The target was a helix-turn-helix type 11 domain-containing protein from Bacteroidales: MKRIDLKKVLRMDFMIQHRCTGTPVEFAKKLELSRSVLFEYLAYLRYDLGIDILYDKYQCTYHYDGTNLYTALGLTPESNN

The starting binder was an antibody Fv: VH: QVQLVQSGAEVKKPGSSVKVSCKASGGNFDDYSISWVRQAPGQGLEYLGWIYPVRGTTKYNEKFKGRVTITADKSTSTAYMELSSLRSEDTAVYYCARKDIPEYSTHAVLYWGQGTMVTVSS VL: DVVMTQSPLSLPVTLGQPASISCRSSQSLADFSGISYLYWFQQRPGQSPRRLIYKASNRESGVPDRFSGSGSGTDFTLKISRVEAEDVGVYYCMQSYYIPETFGQGTKLEIK

Predicted complex (target, then binder):
């Protein structure tokens, strides 16, 4: 049974919202995750929470296309750090 | 290039159920969602819910209190929406909409079905 | 749920004249980067809805440049610089920042 580290999920959300994740390799490194575990976290956000996450190859960042973690959970997105 | 074809119009009695199909043709992306939206006569648009067919993950608008069931059959590229315990206020055109989520784009691509009229009358 | 309020609900306009439709949301639709997740749809008579504008101000591919969107946060505007006969229909704003996605009531554009 896999565990999701909530602190890492919140850091992911912040970085995606601010368009500062870097490439998949860089993003995993910043989160202290392997690439495979990073992709598991992204899949959770995408498919279990229904959050549209795109990757901009020119800016080298993941970004949202609508709902983020807070708005998907029905929370007000004031500050998540 | 993606075309969504929905099943034909239906007339239903109160308390019964309706199941509308939405078949996709074309398209090169496997990462997509199917949403269901309805429009009562002379009214605006209202989301019912959505499904990711690859995972089968669903999300529903709580307004419908478990009356909506959304399913998909990936082998036939068809999504279904079933609405149970029908009431006269459920009379509406029901649309499916497909959102393709290309990893290398600034926004998702959106396609609409032609709509299915569901009339609930005694 | 986020309430989307459009004005006017009925918009008779003379061919070739401008049209303007406003949309207000009950909550801000802007993220930390300032992007507002507000969309405009057109529904011609007897047709499915068609997205015209995404993220408040960006035209979809194939949408004429006489359509423009503006605004951020809670207040948004769709403008048509010169109305053509093919523009008849109902226009909706929609937010996709909060779940569930919600639509405005619609604005019916008619040629006088």
């Amino acid at each position: 049974m896999k565990r999701i580290d909530l602190k890492k999920v919140l850091r992911m959300d912040f970085m995606i919202q601010h368009r500062c994740t870097g490439t998949p390799v860089e993003f995993a490194k910043k989160l202290e995750l392997s690439r495979s575990v990073l992709f598991e976290y992204l899949a959770y956000l995408r498919y279990d929470l229904g959050i549209d996450i795109l990757y901009d190859k020119y800016q080298c960042t993941y970004h949202y296309d609508g709902t983020n973690l807070y708005t998907a959970l029905g929370l007000t997105p004031e500050s998540n750090n | 290039q993606v075309q969504l074809v929905q099943s034909g119009a239906e007339v239903k009695k109160p308390g019964s159920s309706v199941k509308v199909s939405c078949k996709a043709s074309g398209g090169n992306f496997d990462d997509y969602s199917i949403s269901w939206v309805r429009q009562a006569p002379g009214q605006g648009l209202e989301y019912l819910g959505w499904i990711y067919p690859v995972r089968g993950t669903t999300k529903y608008n709580e307004k419908f209190k478990g009356r909506v069931t959304i399913t998909a059959d990936k082998s036939t590229s068809t999504a279904y929406m079933e609405l149970s315990s029908l009431r006269s206020e459920d009379t509406a055109v029901y649309y499916c909409a497909r959102k393709d989520i290309p990893e290398y784009s600034t926004h998702a691509v959106l396609y609409w079905g032609q709509g299915t009229m569901v009339t609930v009358s005694s | 749920d986020v309430v989307m309020t459009q004005s006017p609900l009925s918009l008779p306009v003379t061919l070739g004249q401008p049209a303007s439709i406003s949309c207000r949301s009950s909550q801000s639709l802007a993220d930390f980067s300032g992007i507002s997740y507000l969309y405009w749809f057109q529904q011609r008579p007897g047709q499915s809805p068609r997205r015209l504008i995404y993220k408040a101000s960006n035209r979809e591919s194939g949408v004429p440049d006489r359509f423009s969107g503006s605004g951020s946060g809670t207040d948004f505007t769709l403008k048509i610089s010169r109305v053509e006969a093919e523009d008849v229909g109902v226009y909706y704003c929609m937010q996709s920042y909060y779940i569930p996605e919600t639509f405005g009531q619609g604005t019916k554009l008619e040629i006088k």

The heavy chain covered the target from helical Tyr47 through a loop carrying Gly50 and Asp52 to the strand at Leu54 and Tyr55. The light chain met His18, the loop from Asp65 to Asp65's downstream neighbour Asn68, and Thr71 and Pro77. Binder residues carry H: or L: for the heavy or light chain, target residues have no prefix, and numbering is sequential along each chain. All structures and outcomes here were computed, and none was checked by experiment.

## Candidate 1

L:S33D, in CDR-L1, ranked worse than the starting sequence. The serine had only grazed Gln17 and Arg19, whereas the aspartate formed a salt bridge with Arg19. Elsewhere, however, H:Tyr52 lost its hydrogen bond to Asp52, which may have outweighed the new charge pair.

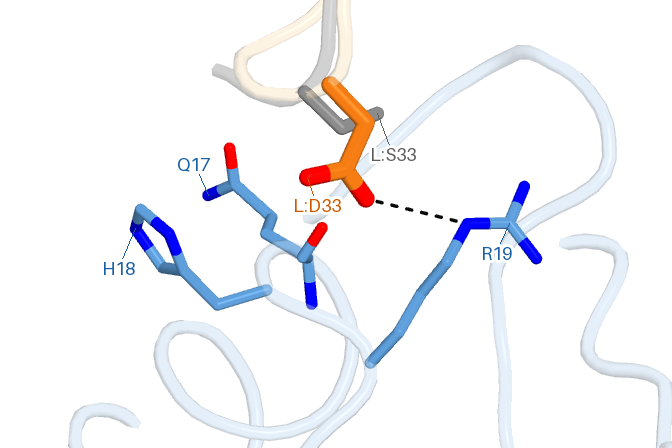
L:S33D near Gln17, His18 and Arg19, with the old side chain gray, the new one orange and target residues blue. The close-ups each come from a single predicted structure, whose polar contacts are dashed; the text counts only contacts that most of the models share.

## Candidate 2

H:P102T, in CDR-H3, increased predicted affinity and became the parent sequence. A faint contact with Leu54 gave way to one with Tyr55, and H:Asp31 stopped resting against Tyr47. These contacts did not explain the gain, though removing proline's backbone constraint may have helped the loop settle.

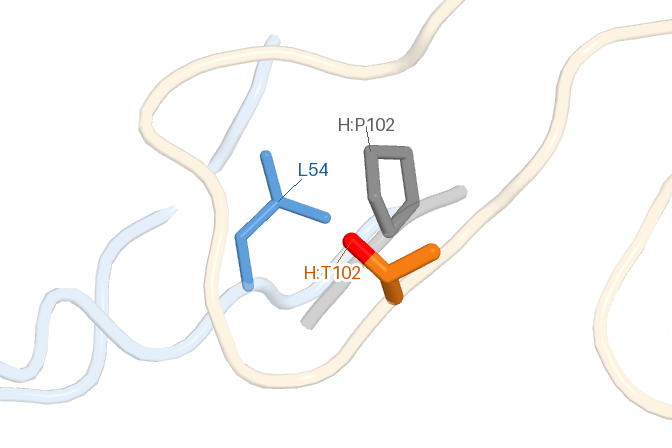
H:P102T beside target Leu54.

## Candidate 3

With L:Y37F in CDR-L1, predicted affinity was about unchanged, and the parent sequence stayed. Both rings lay against Asp65 and Gly66, so the hydroxyl appeared dispensable here, although H:Thr57 lost its packing against Asp48.

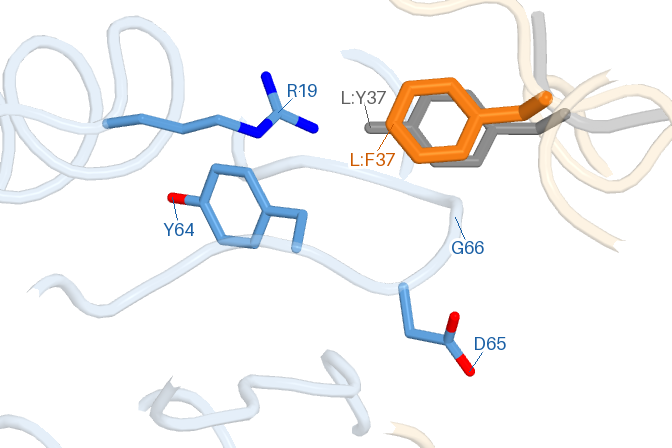
L:Y37F with target Tyr64, Asp65 and Gly66.

## Candidate 4

H:R55V, in CDR-H2, ranked far worse. The arginine had lain against Tyr47 and Asp48 and formed a salt bridge with the latter, while the variant could not be placed reliably on the target. A short, neutral valine probably lacked both the reach and the charge for this helix.

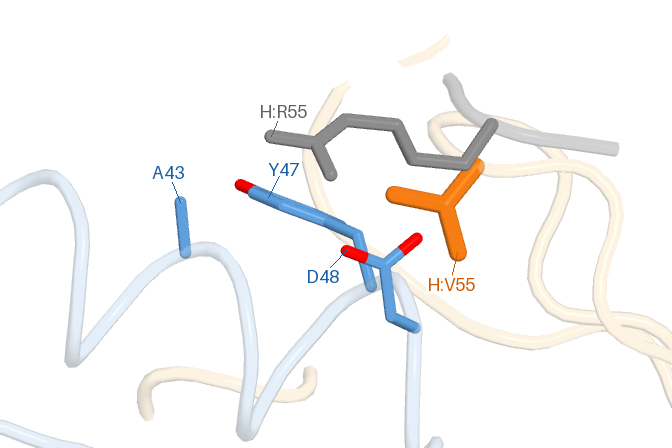
H:R55V near target Tyr47 and Asp48.

## Candidate 5

The CDR-L1 mutation L:Y39F sharply decreased predicted affinity. Tyrosine had brushed Asp65 and Gly66, and phenylalanine brushed only Asp65. So small a contact change did not account for the drop, but the hydroxyl, the only group removed, may have mattered beside this acidic loop.

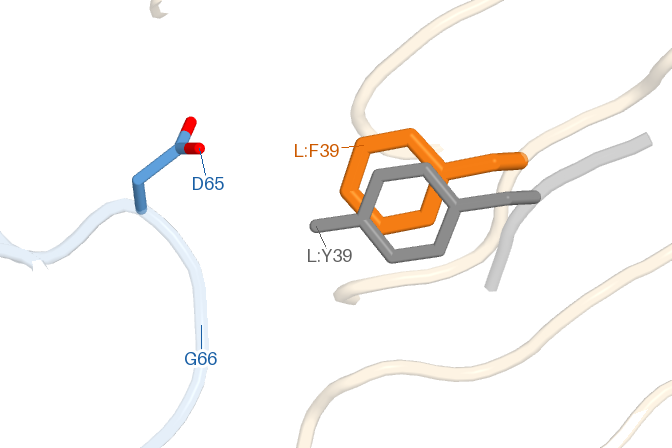
L:Y39F beside target Asp65 and Gly66.

## Candidate 6

Combining H:Y52D and H:V54F in CDR-H2 with H:I101H in CDR-H3 underperformed badly in silico, leaving no trustworthy binding geometry. H:Tyr52 had packed against Tyr47 and Gly50 and hydrogen-bonded to Asp52 and the Gly50 backbone. H:Val54 had contacted Tyr47, and H:Ile101 had covered Asp52 and Leu54. A new carboxylate near Asp52 could have been repulsive, but no single mutation could be blamed.

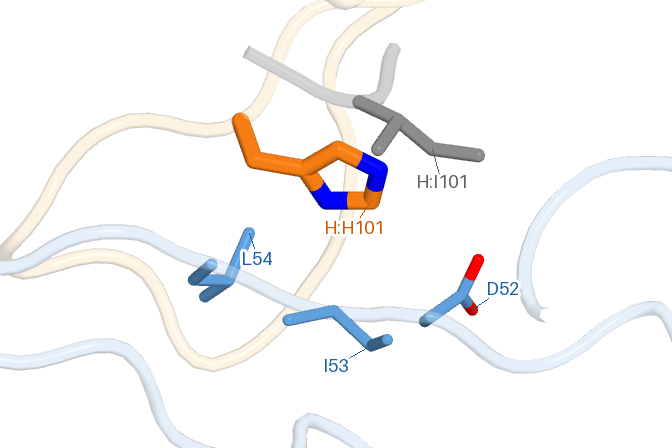
H:I101H with target Asp52, Ile53 and Leu54.

## Candidate 7

L:F32N, in CDR-L1, ranked about level with the parent sequence and was not kept. The ring had rested on Gln17 and His18. Asparagine instead hydrogen-bonded to Gln17 through both backbone and side chain, and L:Asp31 also gained contact with Gln17. Polar contacts seemingly made up for the lost aromatic surface.

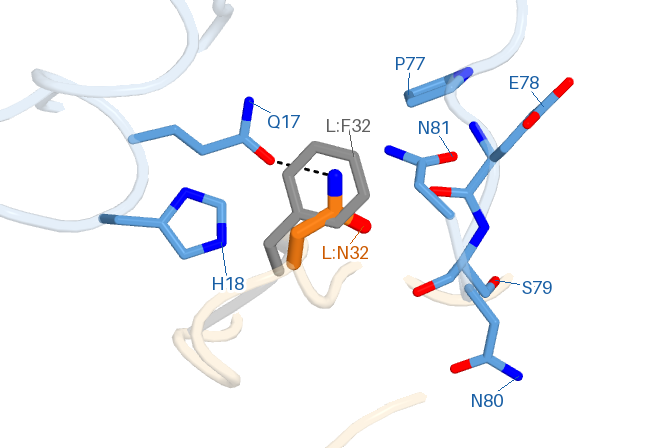
L:F32N near target Gln17 and His18.

## Candidate 8

After H:K99N in CDR-H3, predicted affinity decreased steeply. Lysine had formed a salt bridge with Asp52, and the variant had no dependable bound model. Asparagine, shorter and uncharged, presumably could not replace that pairing.

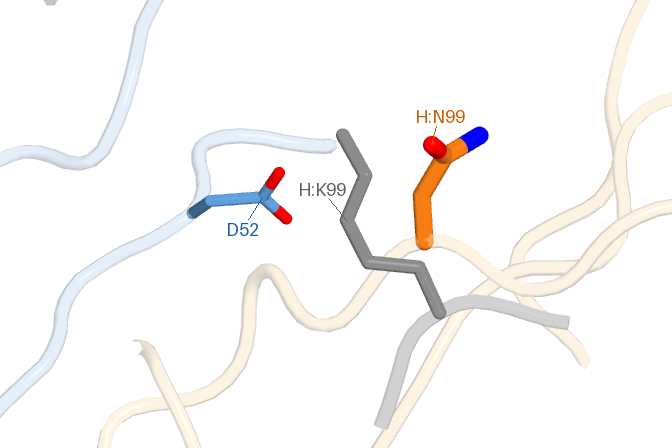
H:K99N beside target Asp52.

## Candidate 9

H:D30E in CDR-H1, H:T106P in CDR-H3 and L:Y39M in CDR-L1 together ranked far worse, and their placement on the target was uncertain. The original contacts had all been light: H:Asp30 with Tyr47, H:Thr106 with Leu54, Asp56, His63 and Asp65, and L:Tyr39 with Asp65 and Gly66. Losing L:Tyr39 had already been costly alone, and proline might have distorted CDR-H3, but the effects were not separable.

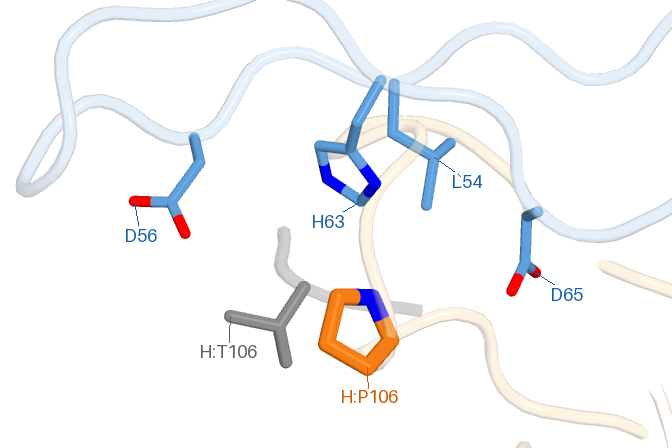
H:T106P among target Leu54, Asp56, His63 and Asp65.

## Candidate 10

L:Y97R, in CDR-L3, greatly underperformed the parent sequence in silico. Arginine kept the backbone hydrogen bond to Thr71 but lost tyrosine's hydrogen bond to Asn68 and its packing against Thr71 and Pro77. A flat ring likely suited that surface better than a flexible, charged chain.

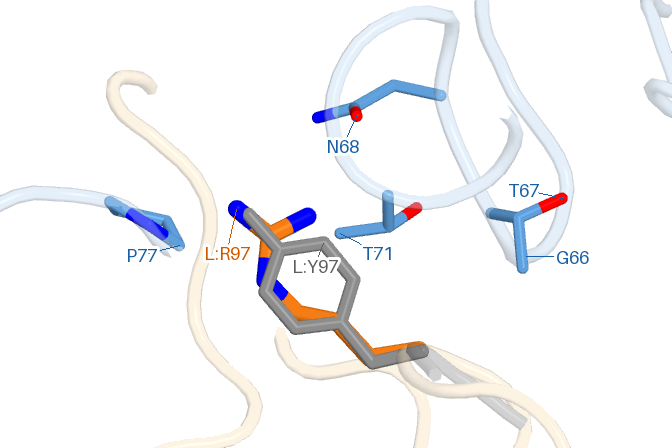
L:Y97R with target Asn68, Thr71 and Pro77.

## Candidate 11

H:T102W caused a large decrease in predicted affinity. This CDR-H3 threonine had only skimmed Tyr55, yet tryptophan left no credible complex. Since the much smaller proline and threonine had both been accommodated, bulk was a plausible cause.

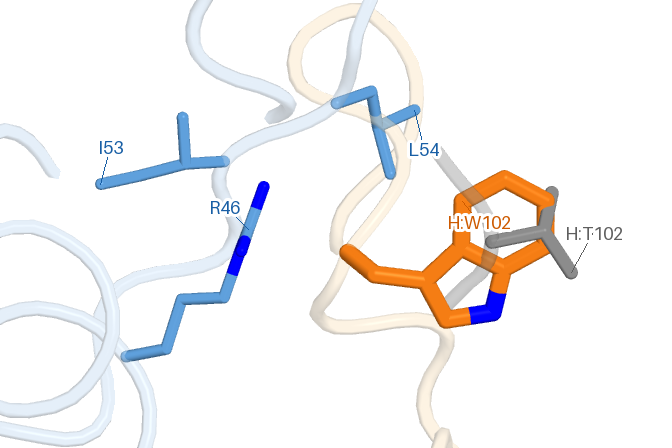
H:T102W near target Arg46, Ile53 and Leu54.

## Candidate 12

H:Y52L, in CDR-H2, ranked worse. Leucine preserved the packing against Tyr47 and Gly50 but could not hydrogen-bond to Asp52 or the Gly50 backbone. Hydrophobic contact apparently supplied only part of what tyrosine offered.

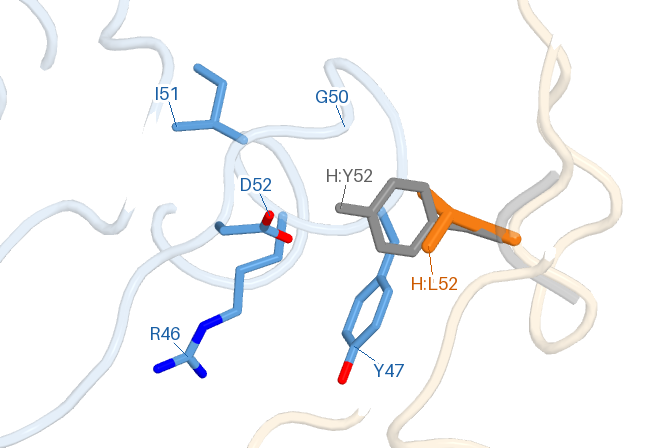
H:Y52L with target Tyr47, Gly50 and Asp52.

## Candidate 13

L:F32A outperformed the parent sequence in silico and was carried forward. The CDR-L1 ring's packing against Gln17 and His18 was replaced by a backbone hydrogen bond to Gln17, and L:Tyr39 gained a hydrogen bond to Asp65. Asparagine had also made that backbone bond without a net benefit, so the advantage may have come from alanine's smaller size letting the loop seat differently.

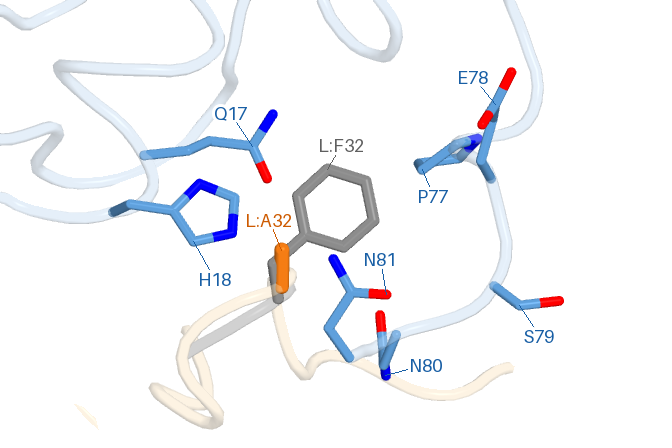
L:F32A near target Gln17 and His18.

## Candidate 14

H:V54R in CDR-H2, L:L29V in CDR-L1 and L:E101R in CDR-L3 together increased predicted affinity greatly, and all three entered the parent sequence. H:Arg54 lay against Tyr47 as valine had, and neither L:Leu29 nor L:Val29 made a stable target contact. L:Glu101 had made none either, but L:Arg101 formed a salt bridge with Asp52.

Elsewhere, H:Lys59 gained a hydrogen bond to the Leu49 backbone and took over packing against Gly50 from H:Trp50, while H:Tyr52 regained its bond to the Gly50 backbone. Reversing a charge near Asp52 was an attractive explanation, although none of the three mutations was tested alone.

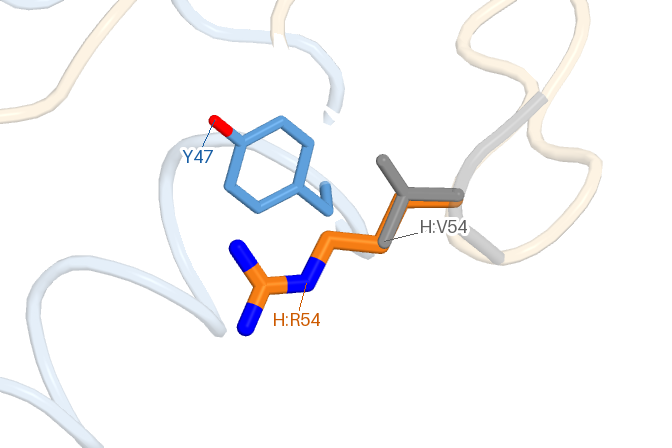
H:V54R beside target Tyr47.

## Candidate 15

H:D31M, in CDR-H1, left predicted affinity essentially flat and was not adopted. Either side chain made only glancing contact with Tyr47. New contacts to Arg19, a hydrogen bond from L:Ser33 and packing from L:Ile35, brought no evident benefit.

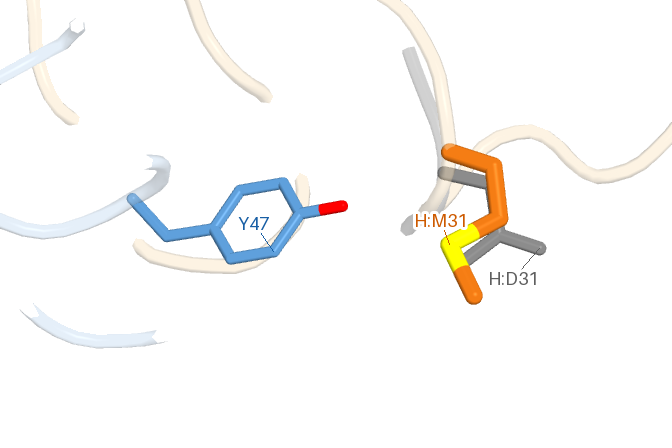
H:D31M beside target Tyr47.

## Candidate 16

H:D30F in CDR-H1, with L:Y97K and L:Y98H in CDR-L3, ranked far worse. Both tyrosines had lain against Thr71 and Pro77. L:Lys97 only grazed the target and lacked the hydrogen bonds to Asn68 and Thr71, while L:His98 had no lasting contact. H:Phe30 lost the aspartate's faint touch on Tyr47, and L:Ile99 came off Ala72, although H:Asp31 gained packing and a hydrogen bond with Tyr47. The weakened CDR-L3 patch echoed L:Y97R and probably contributed.

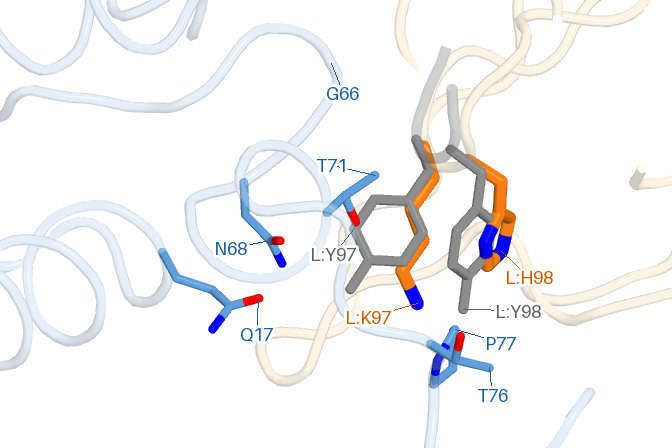
L:Y97K and L:Y98H with target Asn68, Thr71 and Pro77.

## The resulting design

Candidate 14 was the best overall. It carried H:V54R, H:P102T, L:L29V, L:F32A and L:E101R, had a confidently predicted interface and ranked far better than the start.

Its sequence was: VH: QVQLVQSGAEVKKPGSSVKVSCKASGGNFDDYSISWVRQAPGQGLEYLGWIYPRRGTTKYNEKFKGRVTITADKSTSTAYMELSSLRSEDTAVYYCARKDITEYSTHAVLYWGQGTMVTVSS VL: DVVMTQSPLSLPVTLGQPASISCRSSQSVADASGISYLYWFQQRPGQSPRRLIYKASNRESGVPDRFSGSGSGTDFTLKISRVEAEDVGVYYCMQSYYIPRTFGQGTKLEIK

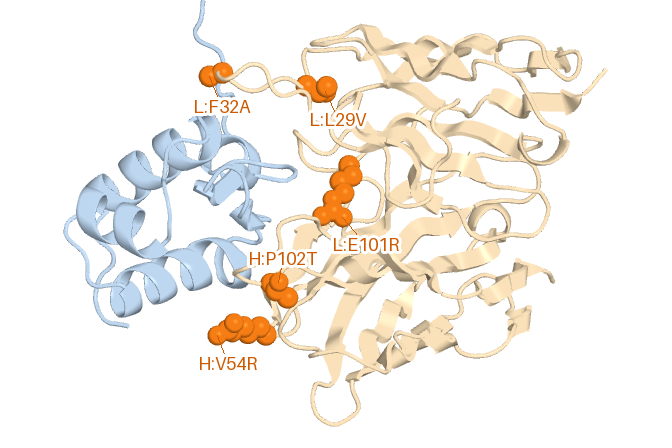
The final complex, with the target pale blue, the binder pale orange and side chains that differ from the start as orange spheres.

## What the predictions favored

The predictions favored long, positively charged side chains facing the target's aspartates: H:Arg55 at Asp48, and H:Lys99 at Asp52 and Asp65. L:Arg101 also paired with Asp52, though its support came only from a combined change. Tyrosines were preferred where they could pack or hydrogen-bond, with H:Tyr52 at Gly50 and Asp52, L:Tyr39 at Asp65, and L:Tyr97 at Asn68, Thr71 and Pro77. L:Tyr98 and H:Ile101 added packing but were never changed alone, and L:Tyr37 tolerated losing its hydroxyl.

Small residues were favored at two loop positions, L:Ala32 and H:Thr102. In these models, the changes to avoid were short neutral replacements for H:Arg55 or H:Lys99, loss of H:Tyr52, L:Tyr39 or L:Tyr97, and a bulky ring in place of H:Thr102. An added salt bridge did not guarantee higher predicted affinity, as L:S33D showed, so the predictions favored keeping the network around Asp52 and Asp65 intact over adding contacts to Arg19.